# A nanobody against the helical face of a phage protein

The starting design is a nanobody that sits with its CDR2 loop across a largely helical surface of a phage protein from Enterobacterales. All structures and binding outcomes described here are computed, not measured.

Target sequence: MTENEWLDGLRGLPDEAILKLHFSLQEKIKKHYKMRDKANNLNKAIEYCKQQIALSPLAISALKRNQAMYNDGEFFAPSHYGYKQYSVILKKKKDLDELDRIKKKMINEGWRIS

Starting nanobody: DVQLVESGGGLVQPGGSLRLSCAASESIISDQPMAWYRQGPGEQRELVAVIFFPDNFYYADSVKGRFTISRDNAKNMVYLLMSNLRPEDTAVYYCNRLKREPWGQGTQVTVSS

Predicted structure:
Amino acid sequence: MTENEWLDGLRGLPDEAILKLHFSLQEKIKKHYKMRDKANNLNKAIEYCKQQIALSPLAISALKRNQAMYNDGEFFAPSHYGYKQYSVILKKKKDLDELDRIKKKMINEGWRIS
Amino acid sequence: DVQLVESGGGLVQPGGSLRLSCAASESIISDQPMAWYRQGPGEQRELVAVIFFPDNFYYADSVKGRFTISRDNAKNMVYLLMSNLRPEDTAVYYCNRLKREPWGQGTQVTVSS
């Protein structure tokens, strides 16, 4: 199943369901990265990062429809845990081409840079 | 193409329980979100529940607390445990890979006093 096919299946879900998935992936990344020295946990953390990053266009759109995300009419963009964690992993691996790619993707989608 | 076969429907009294089953023809459902939908008479198909991962779920407000979605990847099965059933739960129930063709025949659930 390609990334676009996976995303196409999700586009019909309510915003609540998309955001439930988004934050669940964040928690799975934290769990597996904490245990990264054991078994297959680092690989699972990487896979969940990639899934949260693939979901990011739908997640940011869902957040933009939530009025609680606005201050004085301006969207208060949150940070994205999957981008942040994957960047740490890529820096440690010195995979700078992929790091540059995902940083550009994150900025283009409008997530907080910090 | 993956074929999905729903079963376990029937006639039940209000307050009763049923367990619906969804059998997949191939093992590909273990890697995908799976959902239950339902369609009442004259209505459009509506989302009931989604299982994203073994411990990550979404439920429509109308069924939250009464229905439980689960899966058994070894058997290629997805389940919907329905409890405290109400007449408004009457519908044909379908499992699906998030609104992807093909749909199965569904299984009829009728809640009637």
């Amino acid at each position: 199943m390609t990334e676009n096919e996976w995303l196409d299946g999700l586009r019909g879900l309510p915003d609540e369901a998309i955001l439930k998935l988004h934050f669940s992936l964040q928690e799975k990344i934290k769990k597996h990265y904490k245990m990264r020295d054991k078994a297959n946990n680092l690989n699972k953390a990487i896979e969940y990062c990639k899934q949260q990053i693939a979901l990011s266009p739908l997640a940011i759109s869902a957040l933009k429809r939530n009025q609680a995300m606005y201050n004085d009419g301006e969207f208060f963009a949150p940070s994205h845990y999957g981008y942040k964690q994957y960047s740490v992993i890529l820096k440690k691996k010195k995979d700078l081409d992929e790091l540059d790619r995902i940083k550009k993707k994150m900025i283009n989608e409008g997530w907080r840079i910090s | 193409d993956v074929q999905l076969v729903e079963s376990g429907g029937g006639l039940v009294q209000p307050g009763g329980s049923l367990r619906l089953s969804c059998a997949a023809s191939e093992s590909i459902i273990s890697d995908q979100p799976m959902a239950w939908y339902r369609q009442g008479p004259g209505e459009q198909r509506e989302l009931v529940a989604v299982i994203f991962f073994p411990d990550n779920f979404y439920y429509a407000d109308s069924v939250k607390g009464r229905f439980t979605i689960s899966r058994d990847n070894a058997k290629n099965m997805v389940y919907l445990l329905m409890s405290n059933l109400r007449p408004e739960d009457t519908a044909v129930y379908y499992c699906n890979r998030l609104k992807r063709e093909p749909w199965g025949q569904g299984t009829q659930v009728t809640v009637s006093s």

Numbering runs sequentially along each chain, not by an antibody scheme. The binder's Phe52 rests on target Leu13, Ala17 and Leu21, while its Phe53 reaches target Leu21, Leu25, Lys28 and Tyr48. Binder Tyr58 and Leu47 meet the target around Pro14, and Leu98 of CDR3 covers target Gly9, Leu10 and Leu13. Salt bridges join binder Asp55 to target Lys28 and binder Lys64 to target Glu16.

Each mutant of the nanobody is built on, and compared with, the best design so far, called the baseline.

## CDR2 across the helices

The first mutant changes proline 54 to isoleucine and asparagine 56 to valine. The proline has no consistent contact, while the asparagine hydrogen-bonds to target Ser24. Predicted binding is much stronger, and this becomes the baseline. Ile54 takes over target Leu21, Leu25 and Lys28 from binder Phe53, which now meets target Trp6. Val56 lies against target Lys20 and Ser24. Better burial of the leucines is a plausible reason, though either mutation could contribute.

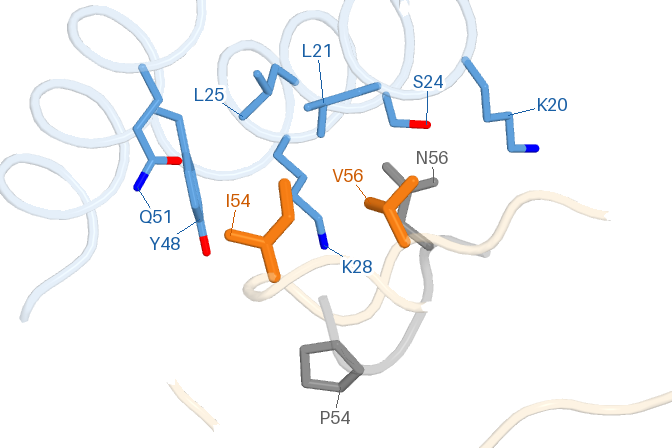
Proline 54 to isoleucine and asparagine 56 to valine (old side chains gray, new orange), with target Lys20, Leu21, Ser24, Leu25 and Lys28 in blue. The close-ups each come from a single predicted structure, whose polar contacts are dashed; the text follows the consensus of the predictions, so the two can differ.

Next come phenylalanine 52 to isoleucine and tyrosine 58 to isoleucine. The first ring covers target Leu10, Leu13 and Leu21, the second Glu16 and Ala17. The mutant is predicted to bind worse and is dropped. The pose shifts, with Ile52 keeping only target Leu21 and Ile58 only target Ala17. The branched side chains probably cannot span what the rings did.

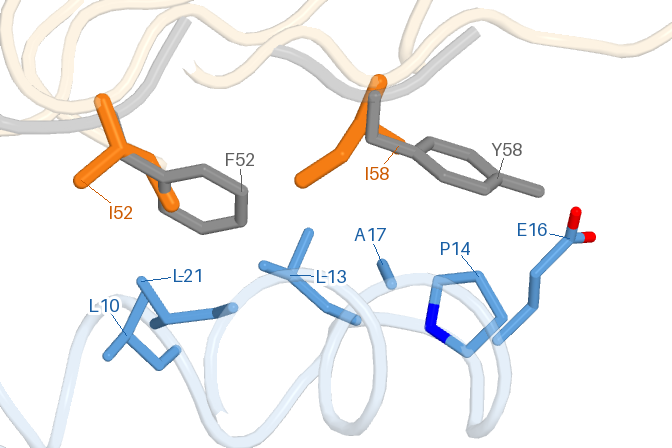
Phenylalanine 52 and tyrosine 58 to isoleucine, with target Leu10, Leu13, Glu16, Ala17 and Leu21.

Phenylalanine 57 to arginine alters a residue that only grazes target Lys20, and tyrosine 58 to phenylalanine removes the hydroxyl from the ring over target Glu16 and Ala17. Predicted binding is about the same, so the baseline stands. Arg57 remains marginal, and Phe58 covers target Pro14, Glu16 and Ala17, suggesting that the hydroxyl is dispensable.

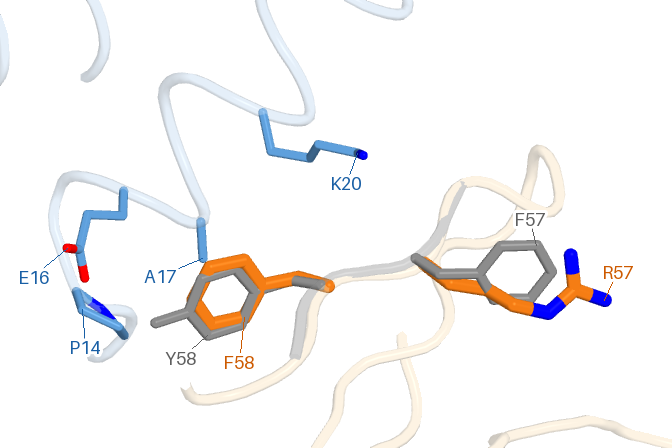
Phenylalanine 57 to arginine and tyrosine 58 to phenylalanine, with target Pro14, Glu16, Ala17 and Lys20.

## The target's loop around Leu13 and Pro14

One mutant combines aspartate 31 to glutamate, phenylalanine 53 to tyrosine and leucine 98 to threonine. The aspartate has no regular partner, the phenylalanine touches target Trp6 and Gln51, and the leucine touches target Gly9, Leu10 and Leu13. Predicted binding hardly changes, and none is kept. Tyr53 hydrogen-bonds to target Gln51 and Thr98 to the target's Gly9 backbone, while Glu31 brushes target Met1. The new bonds may only repay the cost of taking polar groups out of water.

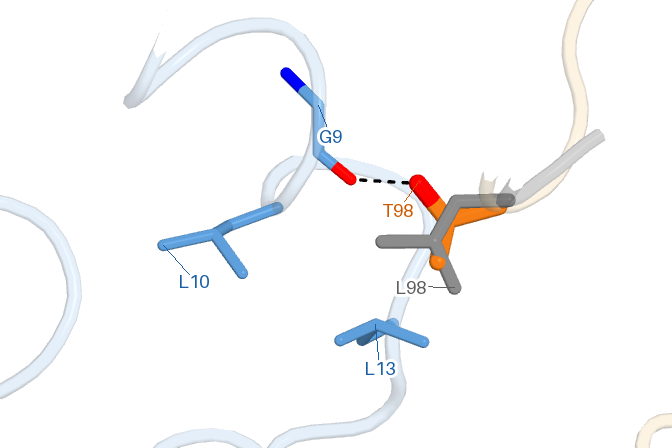
Leucine 98 to threonine, with target Gly9, Leu10 and Leu13.

Tyrosine 58 to tryptophan comes with leucine 98 to valine and lysine 99 to asparagine. The tyrosine lies on target Glu16 and Ala17, the leucine on Gly9, Leu10 and Leu13, and the lysine skims target Gly12. Together they are predicted to improve binding, and all enter the baseline. Trp58 adds target Pro14, Val98 keeps target Leu13, and Asn99 has no lasting contact. Binder Pro33 and Phe52 gain target Leu10 and Ala17, respectively. The interface may seat more snugly, but no single mutation can be credited.

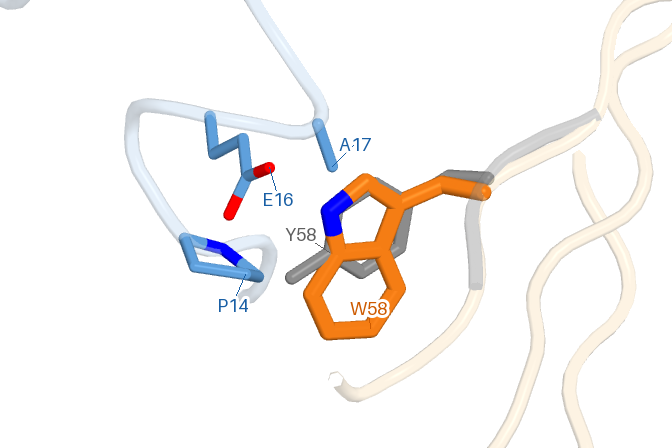
Tyrosine 58 to tryptophan, with target Pro14, Glu16 and Ala17.

## The CDR2 tip and its neighbors

Phenylalanine 52 to leucine is paired with isoleucine 54 to threonine. The ring spans target Leu10, Leu13, Ala17 and Leu21, and the isoleucine meets target Leu21, Leu25, Lys28 and Tyr48. Predicted binding is weaker, and the baseline holds. Leu52 retains only target Leu21, while Thr54 touches target Lys28 and hydrogen-bonds to Ser24. That bond, and another from binder Trp58 to target Glu16, apparently cannot make up for the lost nonpolar contact.

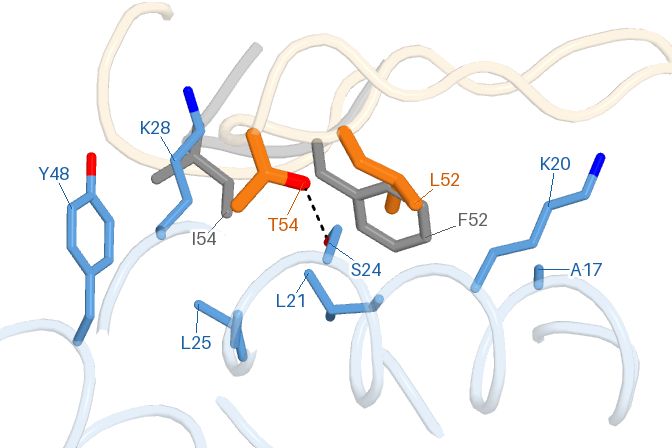
Phenylalanine 52 to leucine and isoleucine 54 to threonine, with target Ala17, Leu21, Ser24, Leu25 and Lys28.

Phenylalanine 53 to valine and valine 56 to phenylalanine swap a ring touching target Trp6 and Gln51 with a small side chain touching target Lys20 and Ser24. The mutant is predicted to bind far worse and is set aside. It cannot be placed reliably on the target, so contacts offer no explanation; crowding at binder position 56 is only a guess.

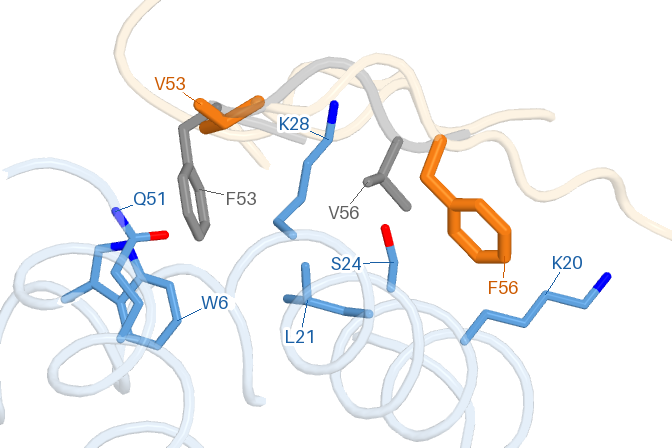
Phenylalanine 53 to valine and valine 56 to phenylalanine, with target Trp6, Lys20, Ser24 and Gln51.

Phenylalanine 53 to leucine again replaces the ring on target Trp6 and Gln51, now alongside phenylalanine 57 to threonine, where the binder's backbone hydrogen-bonds to target Lys20. Predicted binding stays level, and neither is retained. Leu53 only skims target Trp6, and Thr57 keeps the backbone bond. Neither ring seems to contribute much.

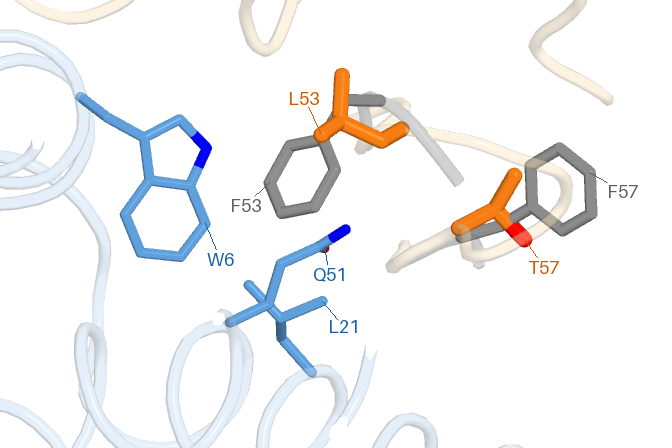
Phenylalanine 53 to leucine and phenylalanine 57 to threonine, with target Trp6, Leu21 and Gln51.

Proline 33 to alanine changes a residue lying on target Leu10, and phenylalanine 53 to alanine changes the one on target Trp6 and Gln51. This mutant is predicted to bind better and becomes the baseline. Ala33 scarcely reaches target Leu10 and Ala53 has no persistent partner, so the contacts do not explain the gain. Perhaps the loops settle more easily.

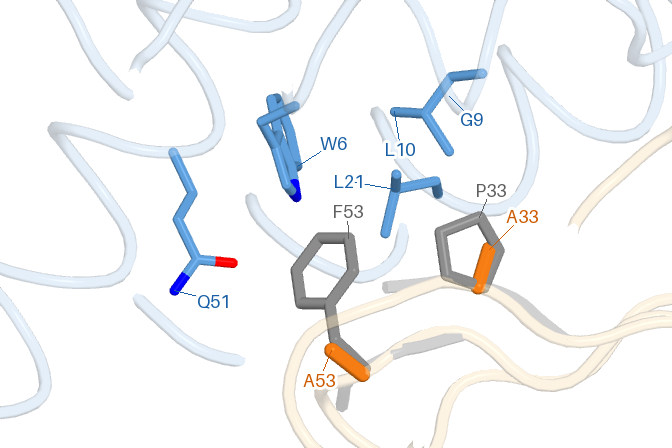
Proline 33 and phenylalanine 53 to alanine, with target Trp6, Leu10 and Gln51.

Valine 56 to alanine, phenylalanine 57 to alanine and valine 98 to threonine follow. Val56 touches target Lys20 and Ser24, Phe57 grazes target Lys20, and Val98 rests on target Gly12 and Leu13. Predicted binding is stronger, and all are carried forward. The alanines make only glancing contact, binder Ile54 gains target Ser24, and Thr98 hydrogen-bonds to the target's Gly9 backbone while keeping Leu13. That bond appeared earlier without a net gain, so the trimming of CDR2 may matter as much.

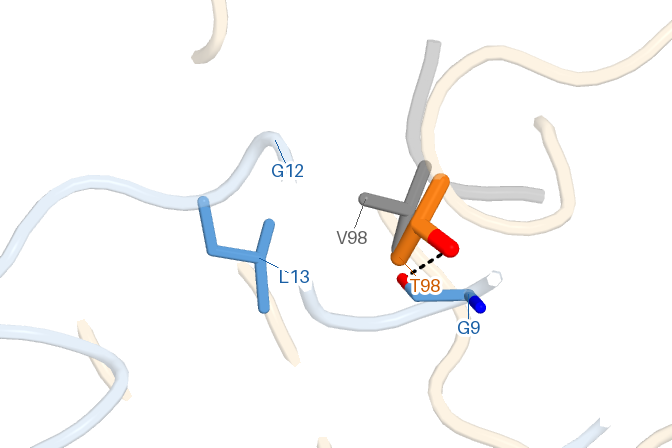
Valine 98 to threonine, with target Gly9, Gly12 and Leu13.

## The nonpolar strip from target Leu10 to Leu25

Valine 50 to proline, isoleucine 54 to leucine and tryptophan 58 to tyrosine are made together. The valine touches target Leu13; the isoleucine, target Leu21, Ser24, Leu25, Lys28 and Tyr48; and the tryptophan, target Pro14, Glu16 and Ala17. The set is predicted to impair binding severely and is discarded. No dependable pose emerges. Proline may disrupt the strand leading into CDR2, but its effect cannot be separated from the others.

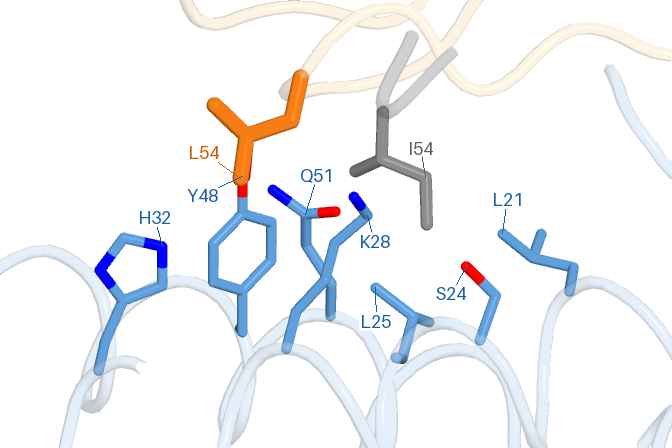
Isoleucine 54 to leucine, with target Leu21, Ser24, Leu25, Lys28 and Tyr48.

Another mutant carries phenylalanine 52 to tyrosine, tryptophan 58 to tyrosine and arginine 100 to lysine. Phe52 covers target Leu10, Leu13, Ala17 and Leu21, Trp58 covers the target's Pro14 patch, and Arg100 brushes target Glu5 and Gly9. Predicted binding is much weaker, leaving the baseline in place. Tyr52 leaves target Leu13 and Ala17, reaches Trp6, Leu25 and Leu55, and hydrogen-bonds to the target's Gln51 backbone. Tyr58 trades target Pro14 for Lys20, and Lys100 meets target Gly9. The hydroxyl at 52 may draw the ring from its nonpolar seat toward a polar partner.

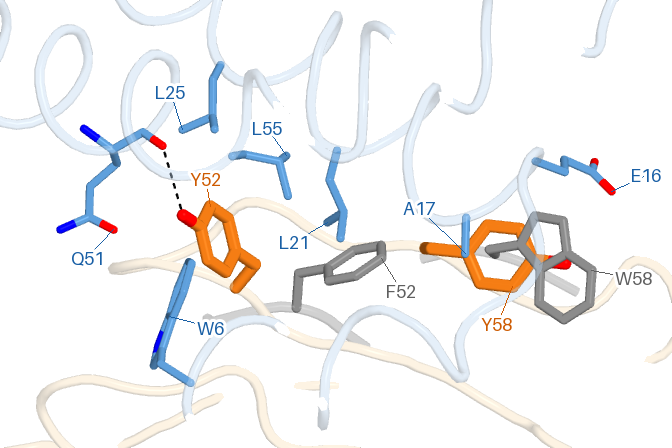
Phenylalanine 52 and tryptophan 58 to tyrosine, with target Trp6, Glu16, Ala17, Leu21 and Gln51.

Glutamine 32 to tyrosine joins phenylalanine 52 to methionine and isoleucine 54 to glutamine. Gln32 touches target Met1, and the other two share the target's strip from Leu10 to Leu25. The mutant is predicted to bind far worse and is not kept. In a shifted pose, Tyr32 still meets target Met1, Met52 touches target Trp6 and Leu21, and Gln54 keeps only target Tyr48. A flexible chain and a polar amide are probably poor covers for these leucines.

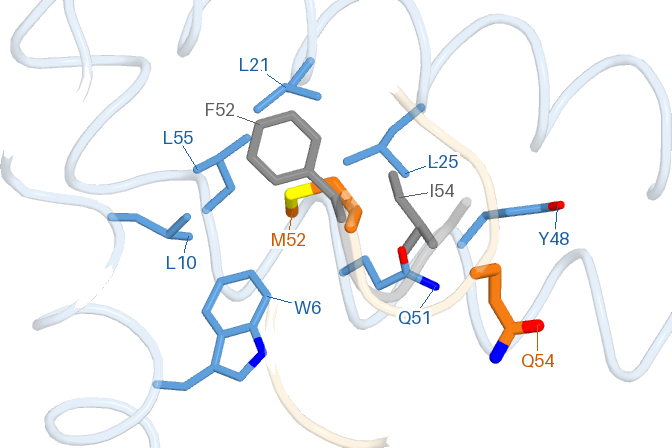
Phenylalanine 52 to methionine and isoleucine 54 to glutamine, with the old binder laid onto the new pose beside target Trp6, Leu21 and Tyr48.

Aspartate 31 to glutamate, phenylalanine 52 to tyrosine and isoleucine 54 to phenylalanine come next. The aspartate skims target Met1 and Trp6, while the other two lie along the leucine strip. Predicted binding weakens sharply, and the baseline is unchanged. Glu31 and Phe54 keep their predecessors' partners, but Tyr52 loses target Leu10 and Leu13 and hydrogen-bonds to the target's Ala17 backbone. Binder Val50 also loses target Leu13. The hydroxyl is again suspect, though the bulk of Phe54 could contribute.

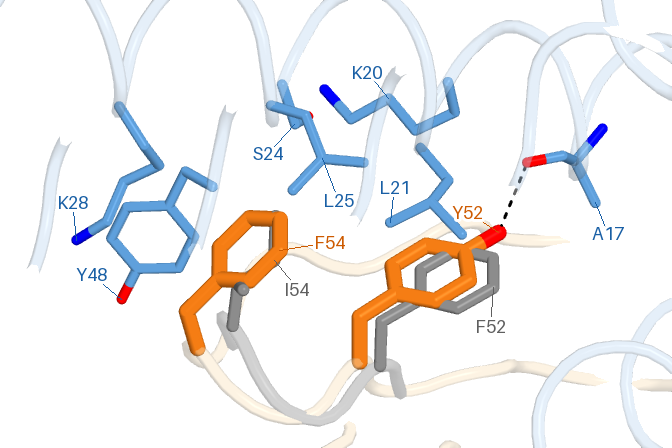
Phenylalanine 52 to tyrosine and isoleucine 54 to phenylalanine, with target Ala17, Leu21, Leu25 and Tyr48.

Alanine 33 to valine, valine 50 to tyrosine and phenylalanine 52 to alanine redistribute bulk. Ala33 grazes target Leu10, Val50 touches target Leu13, and Phe52 covers both along with target Ala17 and Leu21. The combination is predicted to impair binding greatly and is dropped. Val33 reaches target Leu10, and Tyr50 lies on target Leu13 and Ala17, hydrogen-bonding to the helix backbone. Yet Ala52 hardly reaches the target, and binder Ile54 and Thr98 lose target Leu21 and Leu13, respectively. A ring at 50 seems no substitute for one at 52.

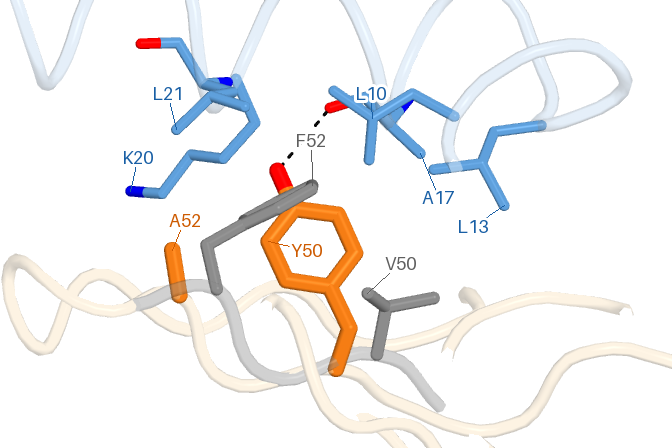
Valine 50 to tyrosine and phenylalanine 52 to alanine, with target Leu10, Leu13, Ala17 and Leu21.

Glutamine 32 to lysine, phenylalanine 52 to proline and alanine 57 to serine alter residues that meet, in turn, the target's Met1, its leucine strip and, faintly, its Lys20. Predicted binding is far weaker, so the baseline remains. There is no trustworthy complex to inspect, but proline both removes the ring and constrains the backbone, and either could be costly.

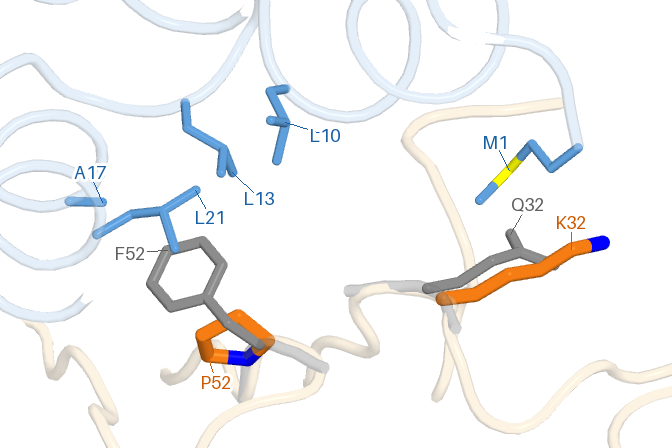
Glutamine 32 to lysine and phenylalanine 52 to proline, laid onto the baseline's pose beside target Met1, Leu10, Leu13, Ala17 and Leu21.

## The ring over target Pro14

Serine 30 to lysine changes a residue with no regular contact, and tryptophan 58 to tyrosine changes the ring on target Pro14, Glu16 and Ala17. The mutant is predicted to bind about as well as the baseline, which stays. Lys30 finds no partner and Tyr58 covers the same patch, so tryptophan appears to offer little over tyrosine here.

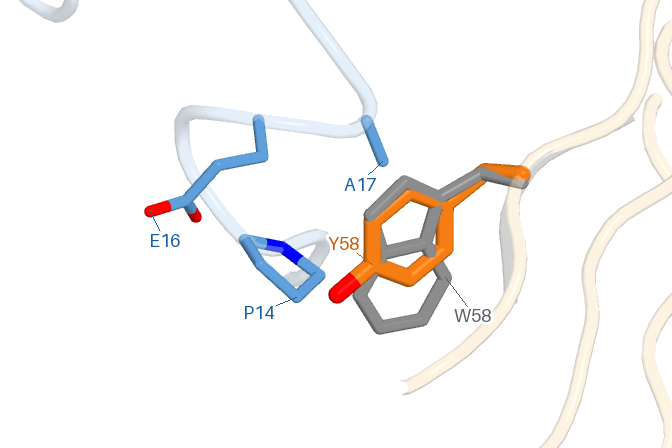
Tryptophan 58 to tyrosine, with target Pro14, Glu16 and Ala17.

Tryptophan 58 to tyrosine is also paired with isoleucine 54 to proline. The tryptophan covers the target's Pro14 patch, and the isoleucine meets target Leu21, Ser24, Leu25, Lys28 and Tyr48. Predicted binding is much weaker, and the pair is rejected. Tyr58 holds its patch, but Pro54 merely brushes target Lys28, and binder Val50 and Phe52 lose target Leu13 and Leu10, respectively. Since Tyr58 is tolerated in the previous mutant, the proline is the likely cause.

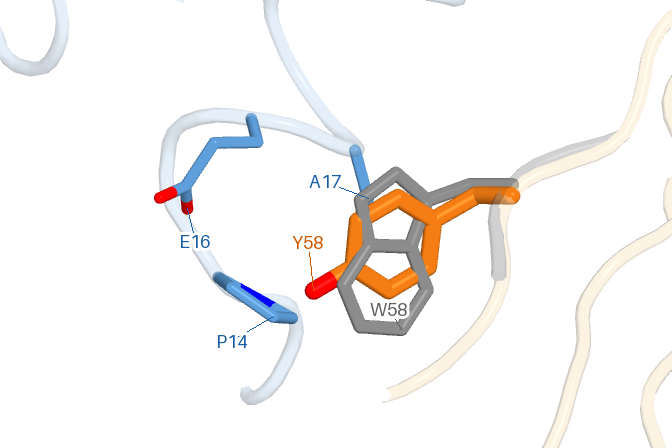
Tryptophan 58 to tyrosine, beside target Pro14, Glu16 and Ala17.

## The interface as a whole

The best design is the baseline set by the mutant with Ala56, Ala57 and Thr98, which also inherits Ala33, Ala53, Ile54, Trp58 and Asn99. It is predicted to bind far better than the start, with a confidently modelled interface.

Final nanobody: DVQLVESGGGLVQPGGSLRLSCAASESIISDQAMAWYRQGPGEQRELVAVIFAIDAAWYADSVKGRFTISRDNAKNMVYLLMSNLRPEDTAVYYCNRTNREPWGQGTQVTVSS

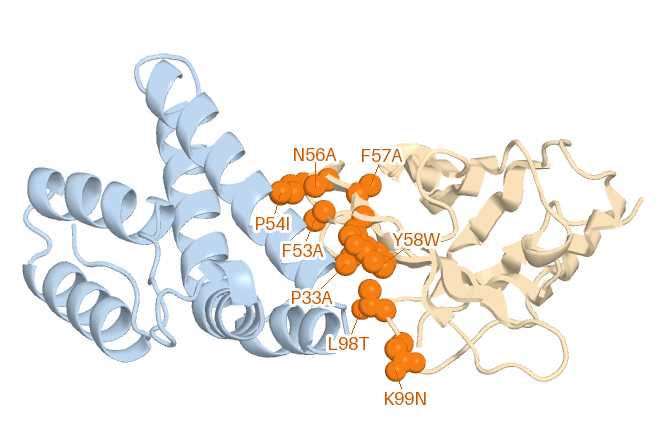
The final complex, with the target pale blue, the binder pale orange and side chains that differ from the start as orange spheres.

The predictions favor close nonpolar cover of the target's Leu10, Leu13, Leu21 and Leu25, supplied chiefly by binder Phe52 and Ile54 with support from Val50. Every mutant that replaces Phe52 or Ile54 is predicted to bind worse, although each carries other mutations too. Over target Pro14, Glu16 and Ala17, they favor an aromatic ring at binder position 58, with little preference as to which. At binder position 98, threonine can both touch target Leu13 and bond to the target's backbone, though its separate benefit is unproven. Alanine suffices at binder positions 33, 53, 56 and 57.

The changes to avoid, on this evidence, are a hydroxyl or loss of the ring at binder position 52, polar side chains at 54, proline at 50, 52 or 54, and possibly bulk at 56. Extra hydrogen bonds are not predicted to pay when they come at the expense of covering the target's leucines.